Researcher: The target is cell division protein ZapA from Cytophagales: MTELSIKIKIGSREYPMKVPAEEEARIREAGKRINEKLRFYQEQFQIDDKQDLLAMVAIDSYVQLLQSSETRQVTDETAMEHISKLNQLISDAL

The starting antibody Fv, numbered sequentially along each chain, is: VH: QVQLVQSGAEVKKPGASVKVSCKAFGYTFITHAIHWVRQAPGQGLEWVGWILPALNKKNYAQKFQGRVTMTRDTSISTAYMELSRLRSDDTAVYYCARLKQFYPPLDIWGQGTMVTVSS VL: DIQMTQSPSSVSASVGDRVTIACRASESVDDKLNWYQQRPGKAPQLLIYAASNLDSGVPSRFSGSGSGTDFTLTINSLQPEDFATYYCQQSYTSRYTFGGGTKLEIK

Predicted starting complex, target first:
Amino acid sequence: MTELSIKIKIGSREYPMKVPAEEEARIREAGKRINEKLRFYQEQFQIDDKQDLLAMVAIDSYVQLLQSSETRQVTDETAMEHISKLNQLISDAL
Amino acid sequence: QVQLVQSGAEVKKPGASVKVSCKAFGYTFITHAIHWVRQAPGQGLEWVGWILPALNKKNYAQKFQGRVTMTRDTSISTAYMELSRLRSDDTAVYYCARLKQFYPPLDIWGQGTMVTVSS
Amino acid sequence: DIQMTQSPSSVSASVGDRVTIACRASESVDDKLNWYQQRPGKAPQLLIYAASNLDSGVPSRFSGSGSGTDFTLTINSLQPEDFATYYCQQSYTSRYTFGGGTKLEIK
């Protein structure tokens, strides 16, 4: 299994990490989506506080994930793991 | 399904205040801004302001600064717009509308609340 | 604030006609331009967002185009239910503004 050293930028902060090669694309896509949501809330609501921006993104992303799990009629353990990882990433960035 | 339901019509005298409610159904209330837009009889749409319920953050059109207050009660998924020191030219239908995320149109509108200001 | 100017203010057309409505912004709004349809006595309904994207359930006879300051809504093969007033609206800034509206009357 090949590991890659990558940097994921969230807002103005970079997060170096080592990831399995097969997960790199997903982790980069997650970073891109988080930054798109941060920009959306910042531009649309004139939110300057970094913690408030990350709180909005976390709530938004988590609610969407919970709604997806409900429509599938079965709680997906993998989805809950992704929610936990996302929340941790956001918490570490504060 | 997804909808916004507004309070009923109001008749007010000049100088009074009015508070219009907008109850959200079928979606997560706190993560979508609620915009308020009014329309005087025979006239176009005029933006009043928005509230972001999760953070209780607001922005009002300059014309309404000092006269409008937007609030919400997240426990009942309801937004409010209060307009004070009413004048006859505040007579209008007042709409609430939900902001869609990303490339933000107003995708869900309430049915409107007619506010009539007359002596 | 960004001013939105619509033209014409009204248009009279027959069923089957092609109708074009223009919207001009006082400064660039990129593609952050939305179109709403309002039938008499009803709330506005989203028609097109981000200049050219049809909202779910909107008939394909509607189309939007433009970017920057000049935008167009086109209705191909006008139908009787298209009798309504149409509004453009910019969402480029946090302080939204609407065009003055275009009333479409069916002959």

Modeller: All structures and effects on binding here are computed rather than measured, reflecting how a structure prediction model judges the interface.

Researcher: What does VL Y96F in CDR-L3 do?

Modeller: It makes the design less likely to bind, by the model. VL Y96 only grazes target Q44, and with phenylalanine the complex cannot be placed with confidence. The mutation removes just a hydroxyl, so that polar group may matter, although so faint a contact hardly explains the loss.

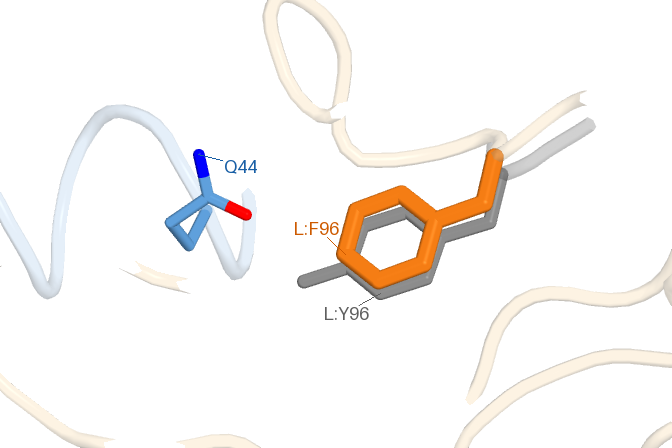
VL Y96F beside target Q44, with the old side chain gray, the new one orange and the target blue. Dashes in these pictures mark polar contacts in a single prediction; only those that persist from model to model count as bonds in the text.

Researcher: And VH Q101P+F102L, in CDR-H3?

Modeller: The predicted chance of binding is about the same, so the start remains the reference. VH Q101 hydrogen-bonds to target D60 and Q64, whereas proline rests against target F40. Leucine at VH 102 keeps the phenylalanine's contacts with target K37 and F40 and adds E36. New packing may offset the lost hydrogen bonds.

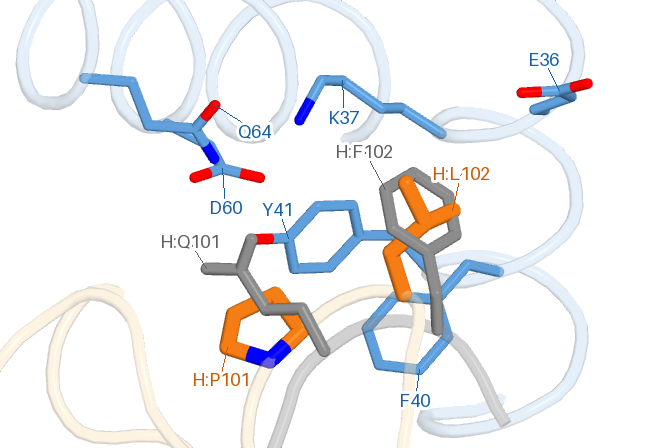
VH Q101P+F102L with target E36, K37, F40, Y41, D60 and Q64.

Researcher: What about VH Q101S alone?

Modeller: The model finds it about as likely to bind, and it is not kept. The shorter serine only brushes target F40, D60 and Q64, while VL S94 gains contact with target Q44. The glutamine's hydrogen bonds therefore seem dispensable in this setting.

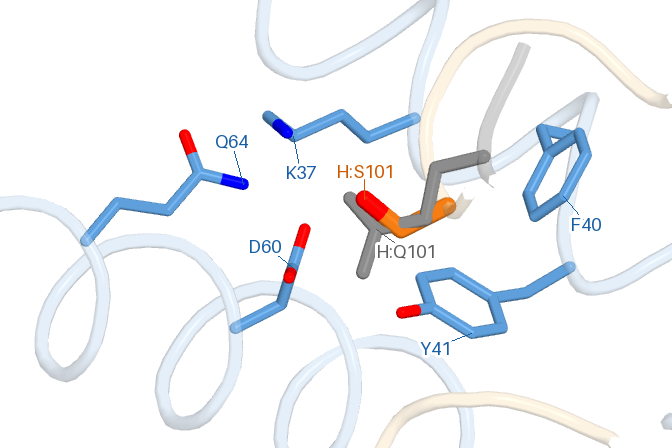
VH Q101S with target K37, F40, Y41, D60 and Q64.

Researcher: How does VH Q101E compare with the reference?

Modeller: Binding becomes less likely, by the model. No reliable pose emerges to show what replaces the hydrogen bonds to target D60 and Q64. Since serine is tolerated and glutamate is close to glutamine in size, the probable trouble is a negative charge near target D60.

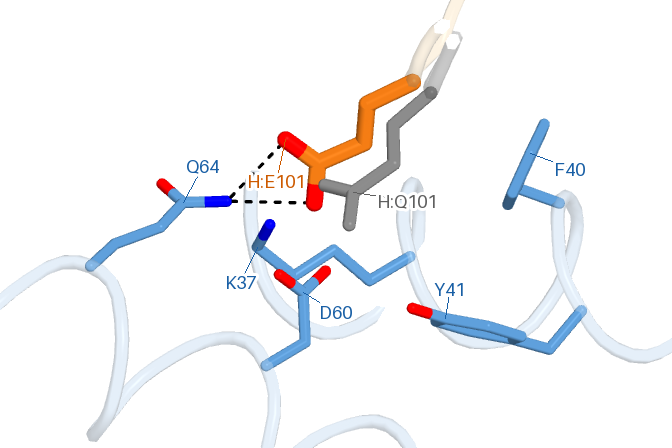
VH Q101E with target K37, F40, Y41, D60 and Q64.

Researcher: What happens with VH T31H+F102D, spanning CDR-H1 and CDR-H3?

Modeller: The modelled likelihood of binding hardly moves, and the reference stands. Histidine keeps the threonine's contact with target I59 and adds packing and hydrogen bonds at Y41 and D60, the latter bond to the backbone. Aspartate trades packing on target K37 and F40 for a salt bridge to K37, but lies near the like-charged D60.

Elsewhere, VH L99 gains target F40 and VL S94 gains target Q44. However, VH L55 leaves target D52, and VH K57 and Q101 lose their hydrogen bonds to the target's Q46 backbone and Q64, respectively. These changes plausibly cancel.

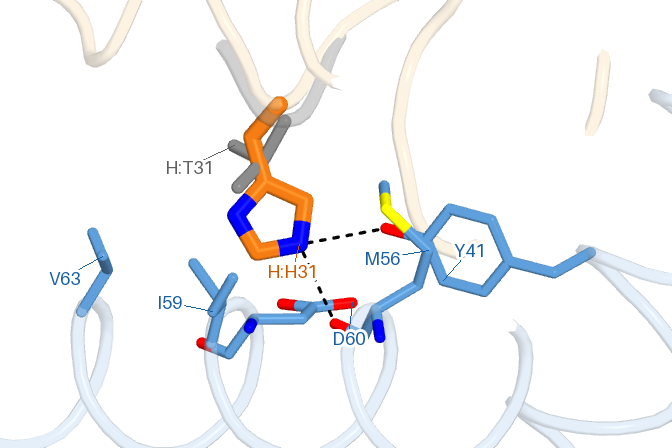
VH T31H with target Y41, M56, I59, D60 and V63.

Researcher: What comes of VH A33G in CDR-H1?

Modeller: This variant is more likely to bind, by the model, and becomes the reference. Alanine presses against target F45, while glycine scarcely reaches it. Meanwhile VH T31 gains contact with target D60, VH L99 meets target F40, and VH N59 hydrogen-bonds to target Q46. Removing the methyl group may let the surrounding loops settle more closely around the aromatic ring.

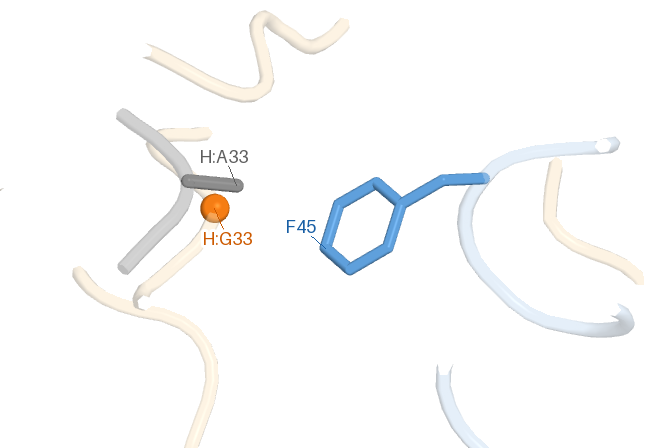
VH A33G beside target F45.

Researcher: And VL N53T, over in CDR-L2?

Modeller: Predicted binding is essentially unchanged, so the mutation is left behind. Neither asparagine nor threonine makes a lasting contact with the target, which fits a position outside the interface.

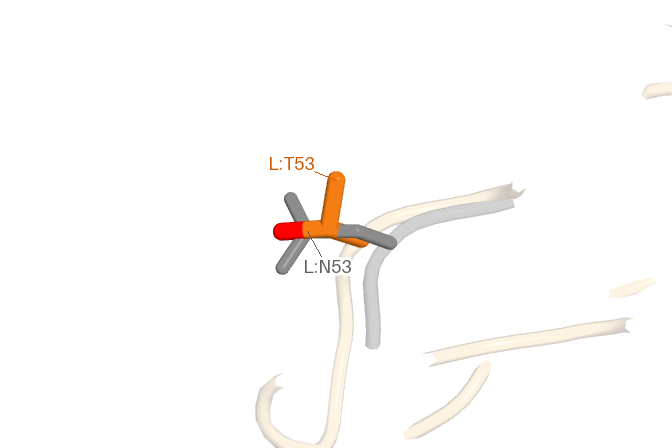
VL N53T, with no target residue near enough to be drawn.

Researcher: What does VH F102P do?

Modeller: It raises the modelled likelihood of binding and joins VH A33G in the reference. The phenylalanine it replaces lies against target E36 in this background, while proline just skims target F40. Those contacts do not explain the gain. Proline may restrain the loop usefully, or the bulky ring may simply fit poorly.

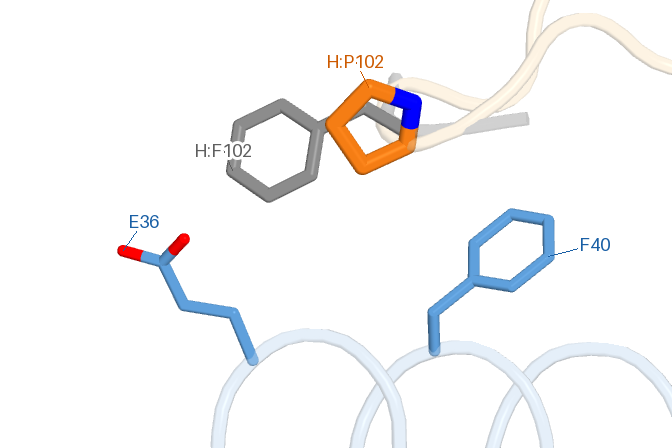
VH F102P with target E36 and F40.

Researcher: How about VH T28N+G33N, both in CDR-H1?

Modeller: By the model, that pair is far less likely to bind. In the reference, VH T28 sits against target V63 and hydrogen-bonds to Q67, and VH G33 lightly touches target F45. The variant has no dependable pose. Asparagine could crowd target F45, and losing threonine's methyl could weaken packing on target V63, but the two effects cannot be separated.

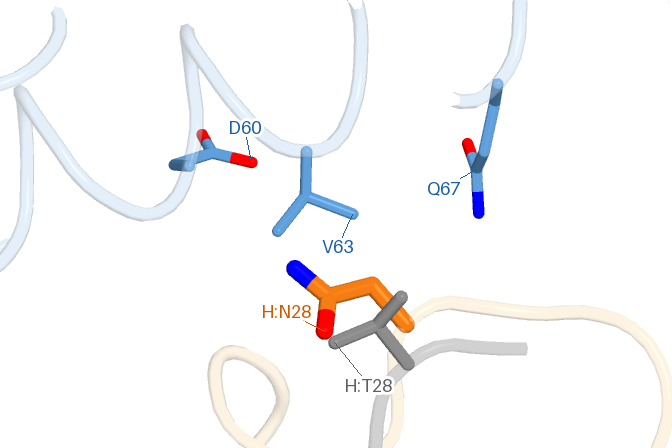
VH T28N with target D60, V63 and Q67.

Researcher: And VH A54G+L99D, in CDR-H2 and CDR-H3?

Modeller: The predicted chance of binding falls sharply, leaving the reference in place. Glycine gives up the alanine's contact with target M56. VH L99 nestles against target F40, Q44 and F45, which aspartate hardly reaches, and VL S91 and S94 lose their hold on target Q44. A charge beside two aromatic rings is probably costly, though the missing methyl may also contribute.

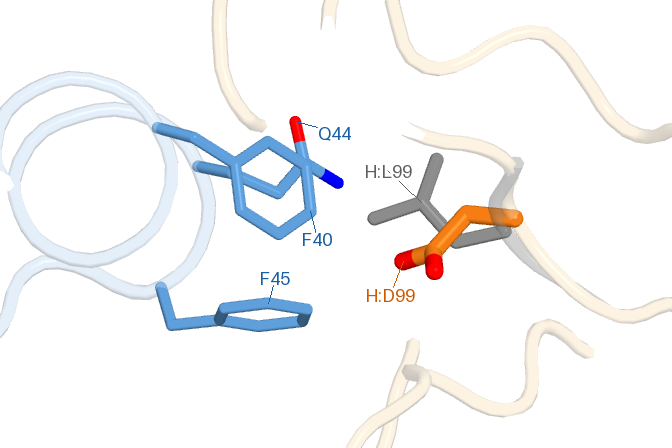
VH L99D with target F40, Q44 and F45.

Researcher: What about VH P102L+P105A in CDR-H3?

Modeller: Together they make binding more likely, by the model, and both enter the reference alongside VH A33G. Where proline only skimmed target F40, VH L102 lies against target E36 and K37, whose side chains offer nonpolar stretches beneath their charged tips. VH 105 has no stable target contact before or after. VH W50 also gains target Q46, and VH P104 gains target F40. Replacing the prolines may let the loop reseat, but neither mutation can take the credit alone.

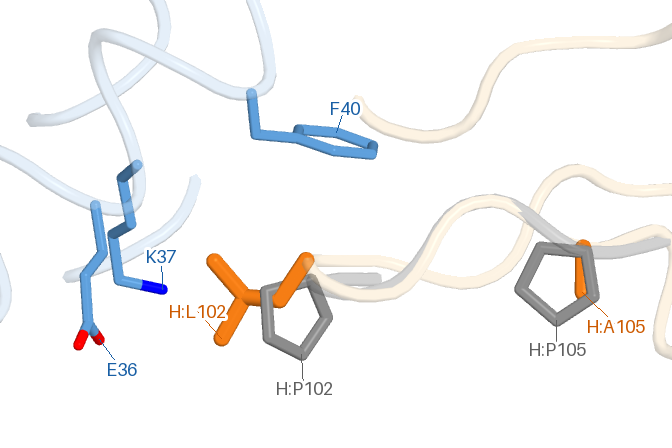
VH P102L+P105A with target E36, K37 and F40.

Researcher: How does VH L52V in CDR-H2 fare?

Modeller: It is much less likely to bind, according to the model. Leucine spans target Y41, F45 and M56, while the shorter valine misses Y41. Contacts also disappear between VH T31 and target D60, VH N59 and target Q46, and VH L99 and target Q44. This patch appears to need reach as well as hydrophobicity, and leucine stays.

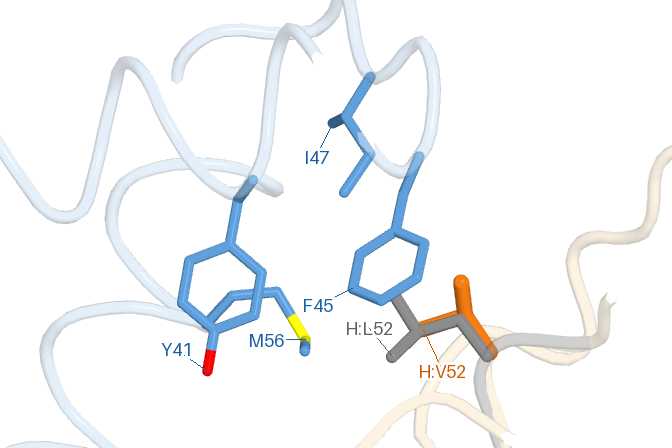
VH L52V with target Y41, F45, I47 and M56.

Researcher: What if VH G33A restores the starting residue?

Modeller: The model rates binding far less likely, so glycine is retained. Alanine again presses on target F45, and VH K57 also meets that ring. But VH W50 and N59 lose target Q46, and VH L99 loses target Q44. This agrees with the earlier mutation in the opposite direction: a methyl here seems to add local contact at its neighbours' expense.

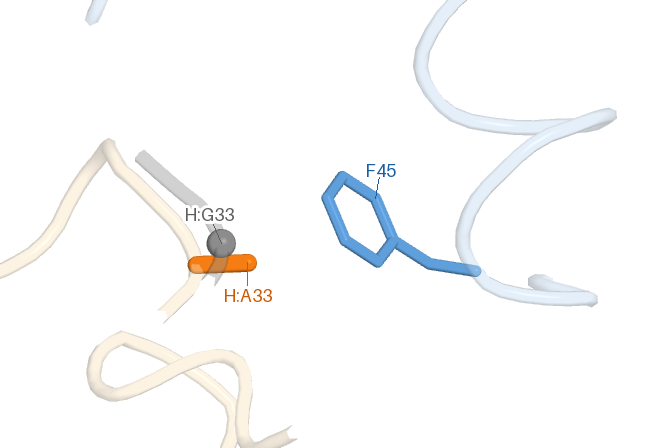
VH G33A beside target F45.

Researcher: And VH T31I+Q101E?

Modeller: This pair is less likely to bind than the reference, by the model. Isoleucine preserves the backbone hydrogen bond from VH 31 to target Y41 and the packing on D60. In the reference, VH Q101 touches target F40 and hydrogen-bonds to Y41 and D60. Glutamate instead forms a salt bridge with target K37 and a hydrogen bond to Q64, but sits close to D60. VH W50 also loses target Q46, and VH L102 loses target E36. Charge repulsion would fit the earlier result for VH Q101E alone, though isoleucine may play a part.

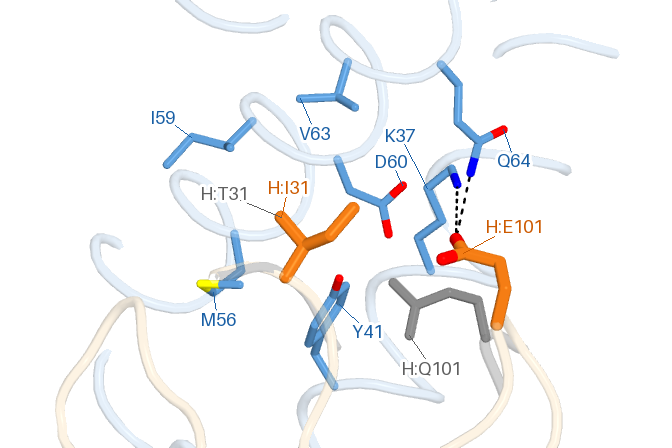
VH T31I+Q101E with target K37, Y41, I59, D60 and Q64.

Researcher: What is the effect of VH K57W in CDR-H2?

Modeller: Its modelled chance of binding is far lower, and lysine stays. Lysine runs along the target's loop residues Q46 and I47 and hydrogen-bonds to the Q46 backbone. Tryptophan bonds to the target F45 backbone instead and loses that packing. VH W50, L55 and Q101 also lose contacts with target Q46, D52 and D60, respectively. A broad, rigid ring probably cannot follow this loop as a slender, flexible chain does.

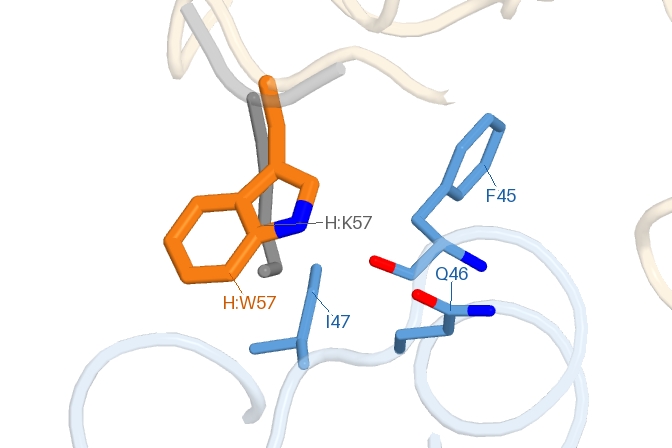
VH K57W with target F45, Q46 and I47.

Researcher: What does VH L102F do?

Modeller: Binding is less likely, by the model, so leucine is kept. Phenylalanine holds on to target K37 but not E36, and VH Q101 loses target F40. With VH A105 unchanged, this isolates a preference for leucine over phenylalanine, perhaps because the smaller side chain fits better against the helix.

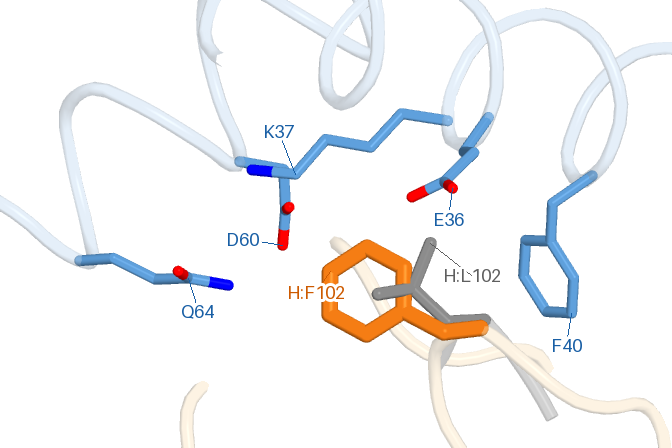
VH L102F with target E36, K37, F40, D60 and Q64.

Researcher: Which design is best overall?

Modeller: The one carrying VH A33G+F102L+P105A, with VL unchanged. By the model it is far more likely to bind than the start, and its predicted interface is moderately confident. Its sequence is: VH: QVQLVQSGAEVKKPGASVKVSCKAFGYTFITHGIHWVRQAPGQGLEWVGWILPALNKKNYAQKFQGRVTMTRDTSISTAYMELSRLRSDDTAVYYCARLKQLYPALDIWGQGTMVTVSS VL: DIQMTQSPSSVSASVGDRVTIACRASESVDDKLNWYQQRPGKAPQLLIYAASNLDSGVPSRFSGSGSGTDFTLTINSLQPEDFATYYCQQSYTSRYTFGGGTKLEIK

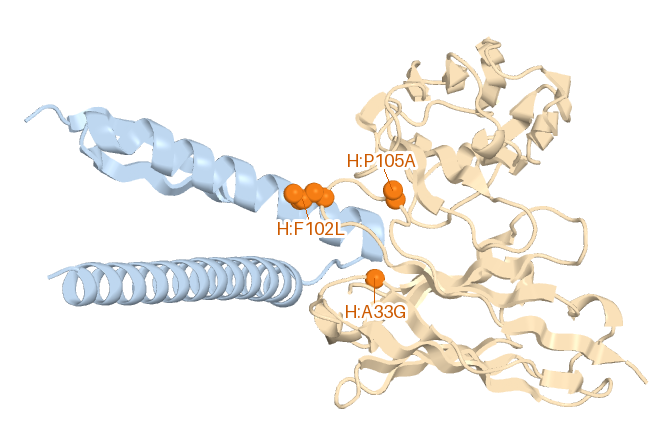
The whole final complex, with the target pale blue, the binder pale orange and side chains that differ from the start as orange spheres.

Researcher: So what does this target want from a binder?

Modeller: The predictions favor hydrophobic cover over target F40, Y41, F45 and M56. Leucines at VH 52 and 99 supply it, supported by VH W50, A54, L55 and P104, while glycine at VH 33 appears to leave room for target F45. At VH 102, leucine is preferred to phenylalanine beside target E36 and K37.

Around that core, they favor polar partners: VH K57, VH N59 and VL S94 for target Q46, VL Y96 and the VL S91 backbone for target Q44, and VH T28 for target Q67. VH 101 seems best left neutral. They argue against glutamate there near target D60, a side chain at VH 33, shortening VH 52, tryptophan at VH 57 and removing the VL Y96 hydroxyl. Aspartate at VH 99 also looks unfavorable, though that evidence comes from a paired mutation.